The target was a DUF3969 domain-containing protein from Psychrobacter, and the sequence used may represent just one domain of it.

Target sequence: MNSNDMIVSTFLIGIIRLLRLGEISIDQAHFLIFCPGALSRIEENNDLKGLAPIITQALELEDILSILGIEKYQQELTQLEQILVKRLTFDGHEFL

Starting binder, a 90-residue minibinder: MSEEKREKMIETIADVFADFLKKAPVEKAKEMIEKTHDILESIIPFGDKEFLEFVLSVVEYLLNNRDLPEEVREALEELKERIEEMIEEL

Folding the sequences together gives this model.
Amino acid sequence: MNSNDMIVSTFLIGIIRLLRLGEISIDQAHFLIFCPGALSRIEENNDLKGLAPIITQALELEDILSILGIEKYQQELTQLEQILVKRLTFDGHEFL
Amino acid sequence: MSEEKREKMIETIADVFADFLKKAPVEKAKEMIEKTHDILESIIPFGDKEFLEFVLSVVEYLLNNRDLPEEVREALEELKERIEEMIEEL
Repeated sequence: MNSNDMIVSTFLIGIIRLLRLGEISIDQAHFLIFCPGALSRIEENNDLKGLAPIITQALELEDILSILGIEKYQQELTQLEQILVKRLTFDGHEFL
Repeated sequence: MSEEKREKMIETIADVFADFLKKAPVEKAKEMIEKTHDILESIIPFGDKEFLEFVLSVVEYLLNNRDLPEEVREALEELKERIEEMIEEL
């Protein structure tokens, strides 16, 4: 995994943790990074395009919260964080 | 956003980066630090000043509150100086 992917993955883990803790709103996260513009920039970057499925899944977070409720929303946030943590790899070292 | 919420946001982001930077080989950690500003700016629709101030706050938190290898700390100091220059040019 390249350094650019590691940086964005680490940042996304931080964003997800903030959401799980209720420290930022889902609207703030959608404005910041879970948006079509950021997805497009990620898809166009060969170093980052592996993150596109994660951002695509995250685009649904507000709908999950509003339609399916807080329990399902928190479950989705936990799943996204686990996916991000597991993908972080460097030279055989442990993930976060 | 309240000052307390901003500080929590900085702390949470910084702690994730610190955990990663402690475990990574030093050369990878240095590369990551050197590239952080440019790659995040490429995907985030912030205005330059607000984003730069946030990144600066995260870097300052890391330098003041976490034990990191000396070479990693040196790279963070260089990033801090670069960000401060960018802010002054705005």

The site was a largely hydrophobic helical surface including target Met6, Ile7, Thr10, Phe11 and Leu18, bordered by polar residues such as Ser3, Arg17 and Arg41. The binder met it mainly through its first two helices.

All structures and binding outcomes here came from computation, and none from experiment. Each design was made from, and compared with, the best one so far, called the template. Substitutions always refer to the binder.

## Design 1: p.Val16Ala

Binder Val16, in helix 1, rested against target Thr10, Ile13 and Arg17. Modeled as alanine, it appeared to impair binding severely. Ala16 only grazed target Thr10, Gly14 and Arg17, so losing two methyl groups probably left this spot underfilled.

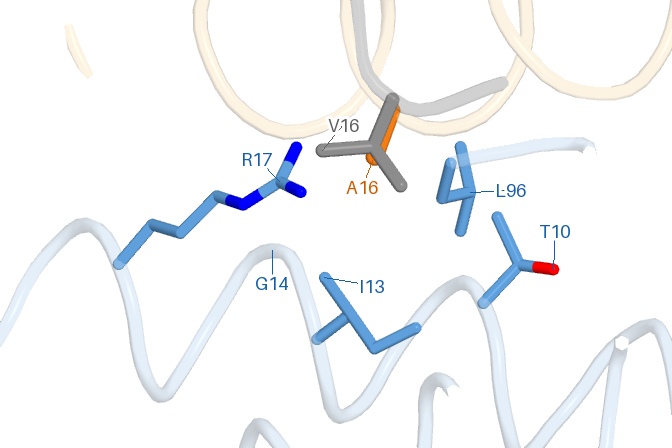
The p.Val16Ala substitution near target Thr10, Ile13, Gly14 and Arg17, with the old side chain gray, the new one orange and target residues blue. Each close-up shows one of several predicted models, with close polar atoms joined by dashes; the text goes by what most predictions agree on, which may be fewer bonds.

## Design 2: p.Phe17Asn/p.Asp19Glu

In helix 1, binder Phe17 lay against target Ile7, Thr10 and Phe11, while Asp19 brushed target Leu96. Per the model, the pair probably impaired recognition of the target. Glu19 settled against Leu96, but Asn17 kept only a faint contact with Thr10. A small amide seems a poor replacement for a ring on this greasy patch, though neither change was tested alone.

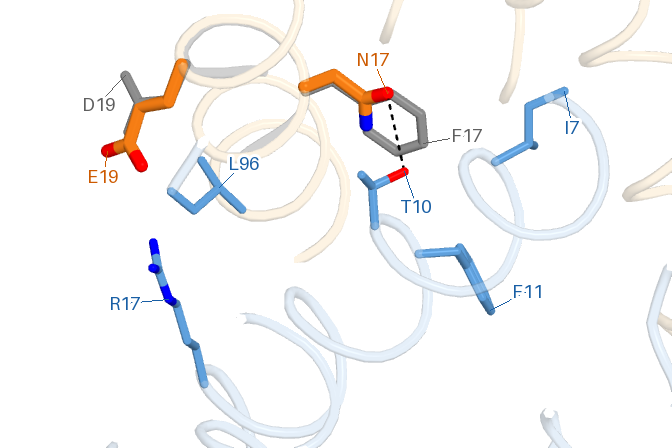
The p.Phe17Asn/p.Asp19Glu substitutions with target Ile7, Thr10, Phe11, Arg17 and Leu96.

## Design 3: p.Phe17Tyr/p.Lys28Met/p.Ile43Gln/p.Phe46Val

Besides Phe17, this design changed binder Lys28 and Ile43 in helix 2 and Phe46 in the following loop. Lys28 touched target Met6, and Phe46 touched target Leu32. Ile43 sat among target Val8, Ile33 and Ile42, its backbone hydrogen-bonded to Arg41. The predicted interaction suffered badly. No reliable complex emerged, so the cause was unclear, although polar groups at 17 and 43 may have suited their nonpolar surroundings poorly.

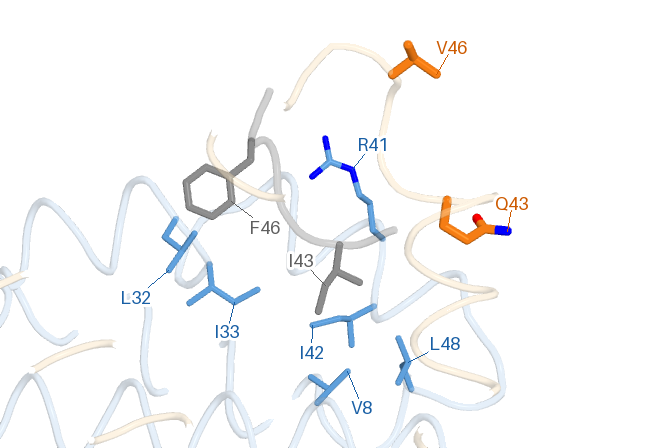
The p.Ile43Gln/p.Phe46Val substitutions laid onto the template's pose, with target Val8, Leu32, Ile33, Arg41 and Ile42.

## Design 4: p.Lys28Glu

This substitution reversed the charge of binder Lys28, which leaned on target Met6. The variant was expected to fall far short of the template in binding. Glu28 made no lasting contact, and binder Glu31 lost its hydrogen bond to target Ser3. A carboxylate may have been unwelcome beside both the nonpolar Met6 and the like-charged Glu31.

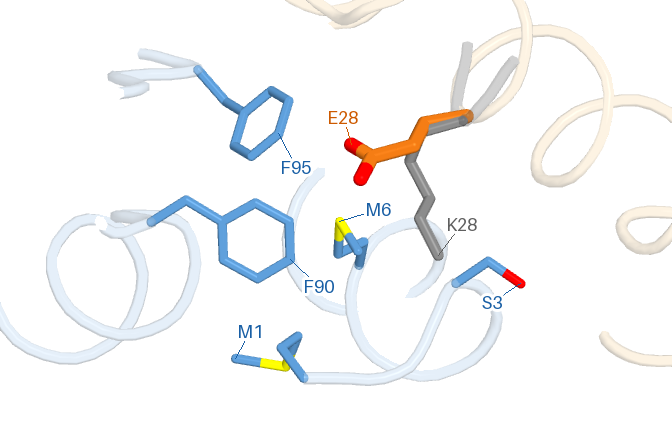
The p.Lys28Glu substitution with target Met1, Ser3, Met6, Phe90 and Phe95.

## Design 5: p.Phe17Val/p.Ile44Val

Binder Phe17 and the loop residue Ile44 both contacted target Phe11, with Phe17 also covering Ile7 and Thr10. Predicted binding deteriorated sharply, and the variant could not be placed with confidence. Both replacements were hydrophobic but smaller, suggesting that too little bulk remained around Phe11.

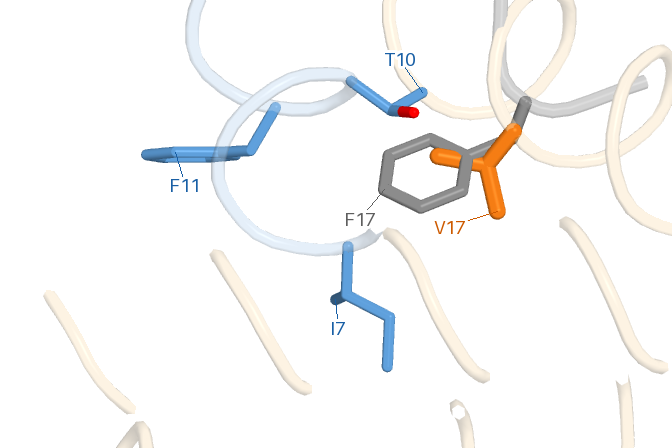
The p.Phe17Val substitution with target Ile7, Thr10 and Phe11.

## Design 6: p.Phe20Lys/p.Glu31Asp/p.Ile43Trp/p.Phe46Tyr

Binder Phe20, in helix 1, nestled among target Met6, Leu88, Phe90 and Leu96, and Glu31 hydrogen-bonded to target Ser3. Ile43 and Phe46 met the target around Ile33 and Leu32. Together, the substitutions appeared to weaken modeled binding greatly, leaving no dependable pose. A charge in the hydrophobic cluster around 20 or an oversized ring at 43 could have been responsible.

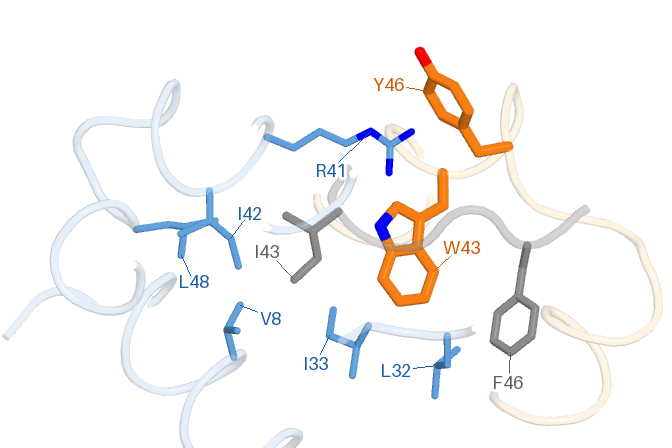
The p.Ile43Trp/p.Phe46Tyr substitutions laid onto the template's pose, with target Val8, Leu32, Ile33, Arg41 and Ile42.

## Design 7: p.Val16Asp/p.Phe17Leu/p.Phe46Lys/p.Phe54Tyr

Binder Val16 and Phe17 flanked target Thr10, Phe46 touched target Leu32, and Phe54 in helix 3 skimmed target Phe11. According to the model, recognition was probably much poorer. The binding mode was uncertain and no single cause could be identified, but placing charges at two formerly hydrophobic contacts was plausibly costly.

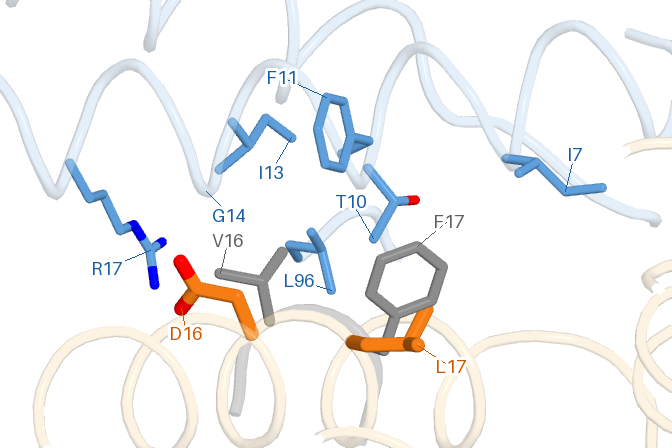
The p.Val16Asp/p.Phe17Leu substitutions laid onto the template's pose, with target Ile7, Thr10, Phe11, Ile13, Gly14 and Arg17.

## Design 8: p.Thr12Phe/p.Pro25Val

Binder Thr12 in helix 1 abutted target Leu18, and Pro25, in the loop after that helix, abutted target Phe90. The computed interaction suffered heavily, with no convincing arrangement of the two chains. Phenylalanine may have crowded the space beside Leu18, or removing proline may have loosened the turn.

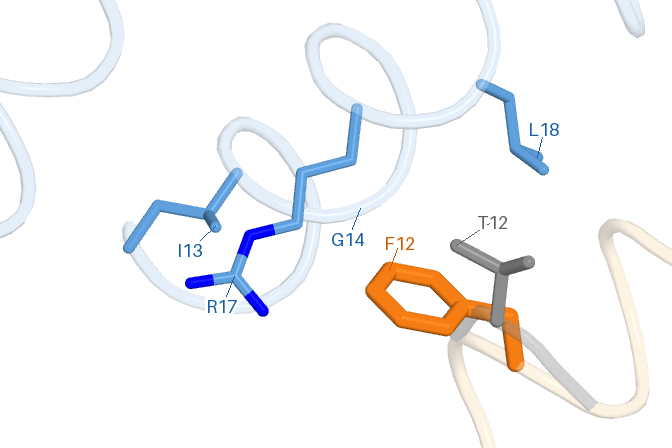
The p.Thr12Phe substitution with target Ile13, Gly14, Arg17 and Leu18.

## Design 9: p.Ile43Val

Binder Ile43 contacted target Val8, Ile33 and Ile42, with a backbone hydrogen bond to Arg41. Given valine there, the variant was expected to surpass the template in binding, and it became the new template.

Val43 kept Ile33 and Ile42 but let go of Val8, and the backbone bond to Arg41 now came from binder Ile44. Binder Lys35 gained a hydrogen bond to target Ser3 and Met9 reached target Ile24, while Phe46 left target Leu32. A slightly smaller, still hydrophobic side chain may have let helix 2 seat more comfortably.

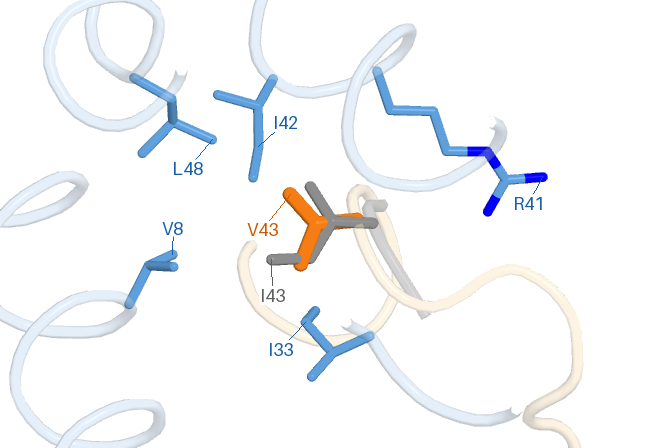
The p.Ile43Val substitution with target Val8, Ile33, Arg41, Ile42 and Leu48.

## Design 10: p.Ile13Val/p.Lys28Gln

In the new template, binder Ile13 of helix 1 covered target Gly14 and Leu18, and Lys28 met target Met6 and Phe90. Predicted binding deteriorated markedly. Val13 hardly reached its partners, Gln28 retained only Met6, and binder Lys35 lost its bond to target Ser3. Glycine leaves a hollow on a helix surface that valine may have been too short to fill, though the two effects were not separated.

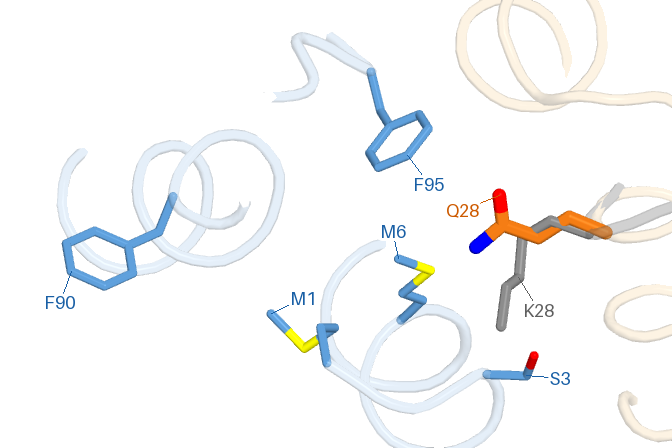
The p.Lys28Gln substitution with target Met1, Ser3, Met6, Phe90 and Phe95.

## Design 11: p.Val16Ala

This substitution returned on the Val43 template, where binder Val16 still lay against target Thr10, Ile13 and Arg17. It appeared to impair modeled binding greatly. Ala16 only brushed Thr10 and Arg17, and binder Met32 shifted from target Thr10 toward Ser3 and Met6. As in design 1, the lost packing seemed to go uncompensated.

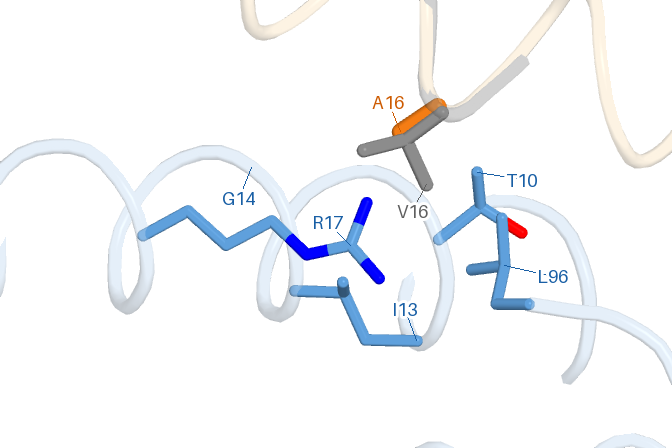
The p.Val16Ala substitution with target Thr10, Ile13, Gly14, Arg17 and Leu96.

## Design 12: p.Ser42Asn

Binder Ser42, late in helix 2, made only glancing contact with target Arg41. Per the model, asparagine probably impaired recognition severely. Its own contact was just as faint, so local packing did not explain the result. Earlier in the helix, binder Met32, Lys35 and Ala36's predecessor Thr36 lost target Thr10, Ser3 and Ile7, respectively, hinting at a shift of the helix.

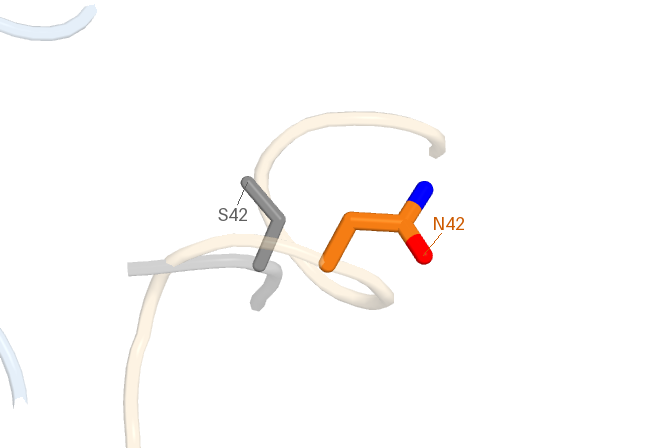
The p.Ser42Asn substitution, with no target residue close enough to be drawn.

## Design 13: p.Lys8Arg/p.Thr12Ser

In helix 1, binder Lys8 lay alongside target Glu23 and Thr12 against target Leu18. The predicted interaction suffered greatly, and no trustworthy pose was found. Serine lacks a methyl group that may have mattered against Leu18, but the bulkier arginine could also have contributed.

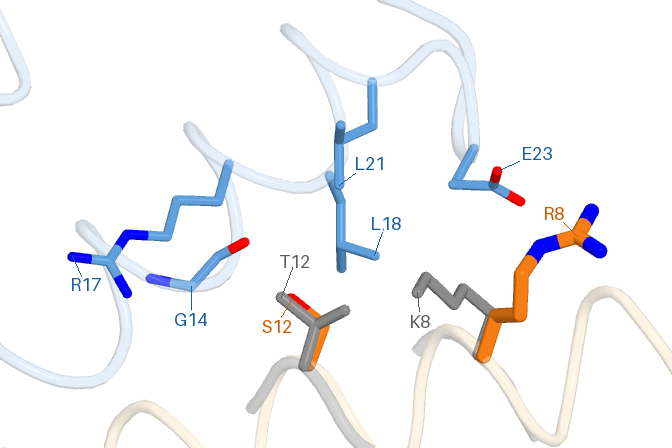
The p.Lys8Arg/p.Thr12Ser substitutions laid onto the template's pose, with target Gly14, Arg17, Leu18, Leu21 and Glu23.

## Design 14: p.Lys5Arg/p.Phe17Ser/p.Phe46Leu/p.Phe54Val

Binder Lys5 touched target Glu23, Phe17 covered target Thr10 and Phe11, and Phe46 now met target Phe31. Phe54 had no persistent target contact. This variant was expected to bind far less well than the template, and its placement was unresolved. Removing three aromatic rings may have stripped the interface and disturbed the binder's own core.

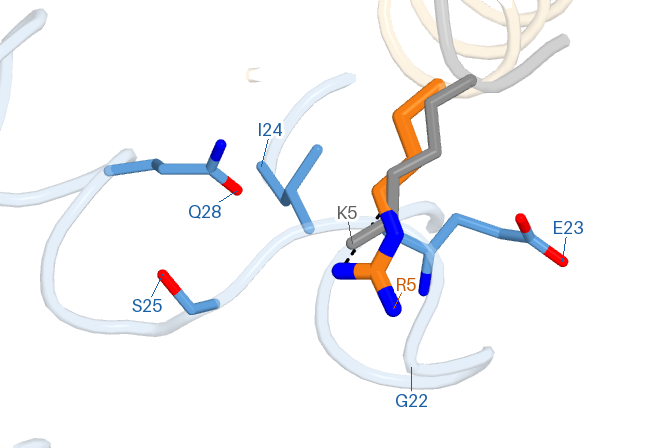
The p.Lys5Arg substitution with target Gly22, Glu23, Ile24, Ser25 and Gln28.

## Design 15: p.Val16Ala/p.Lys28Gln/p.Ser42Glu/p.Val55Leu

Binder Val16 contacted target Thr10, Ile13 and Arg17, Lys28 met target Met6 and Phe90, and Ser42 skimmed target Arg41. Val55, in helix 3, had no regular partner on the target. Predicted binding improved, and all four substitutions passed into the template.

Glu42 formed a backbone hydrogen bond to Arg41 and a further hydrogen bond to target Asn45. Gln28 kept both of lysine's partners, Ala16 touched the target only lightly, and Leu55 still made no consistent contact. Binder Phe17, Phe20 and Ile39 picked up target Ile7, Phe90 and Val8, respectively. The new polar anchor, or repacking around Leu55, may have offset the small side chain at 16, but no substitution could be credited individually.

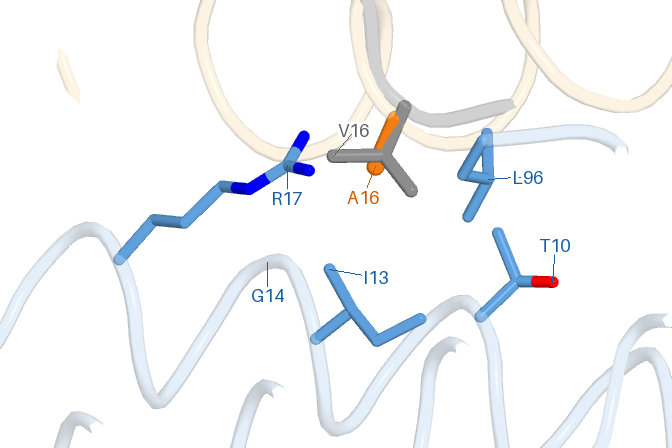
The p.Val16Ala substitution with target Thr10, Ile13, Gly14, Arg17 and Leu96.

## Design 16: p.Asp19Glu/p.Thr36Ala

Binder Asp19 in helix 1 rested on target Leu96, and Thr36 in helix 2 on target Ile7. The pair appeared to enhance modeled binding, and both were kept.

Glu19 formed a salt bridge with target Arg17, and Ala36 held the Ile7 contact, although binder Phe20 lost target Phe90. Glutamate's extra methylene probably supplied the reach, while alanine favors helices and removed a hydroxyl beside a nonpolar partner. Glu19 had formed no such bridge in design 2, so its role seemed to depend on context.

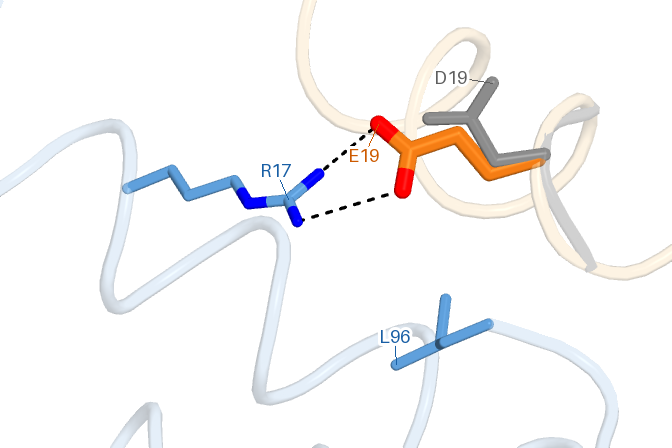
The p.Asp19Glu substitution with target Arg17 and Leu96.

## The resulting binder

Design 16 was the best overall, with a confidently modeled interface and much better predicted binding than the start. It carried p.Val16Ala/p.Asp19Glu/p.Lys28Gln/p.Thr36Ala/p.Ser42Glu/p.Ile43Val/p.Val55Leu.

Final sequence: MSEEKREKMIETIADAFAEFLKKAPVEQAKEMIEKAHDILEEVIPFGDKEFLEFLLSVVEYLLNNRDLPEEVREALEELKERIEEMIEEL

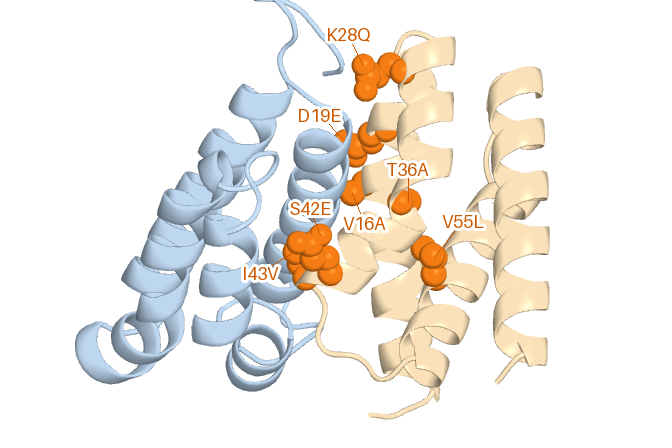
The whole final complex, with the target pale blue, the binder pale orange and side chains that differ from the start shown as orange spheres.

## What the target favored

The predictions favored a hydrophobic center: binder Phe17 over target Ile7, Thr10 and Phe11, Ile13 over Gly14 and Leu18, Thr12 beside Leu18, and Phe20 against Met6, Leu88 and Phe95. Binder Met32, Ile39, Leu40 and Ile44 extended this cover, and Phe46 met target Leu32. Valine at 43, beside target Ile33, was the only substitution predicted to help on its own.

At the rim, the predictions favored polar side chains able to reach a partner: binder Glu19 for target Arg17, Glu42 for Asn45, and Gln28 and Glu31 for Ser3.

They disfavored glutamate at binder position 28, asparagine at 42, and alanine at 16 unless accompanied by the other changes of design 15. Every design that replaced binder Thr12, Ile13, Phe17, Phe20 or Phe46 also fared worse, as did those with a polar or bulky residue at 43, though each carried other substitutions that may have shared the blame.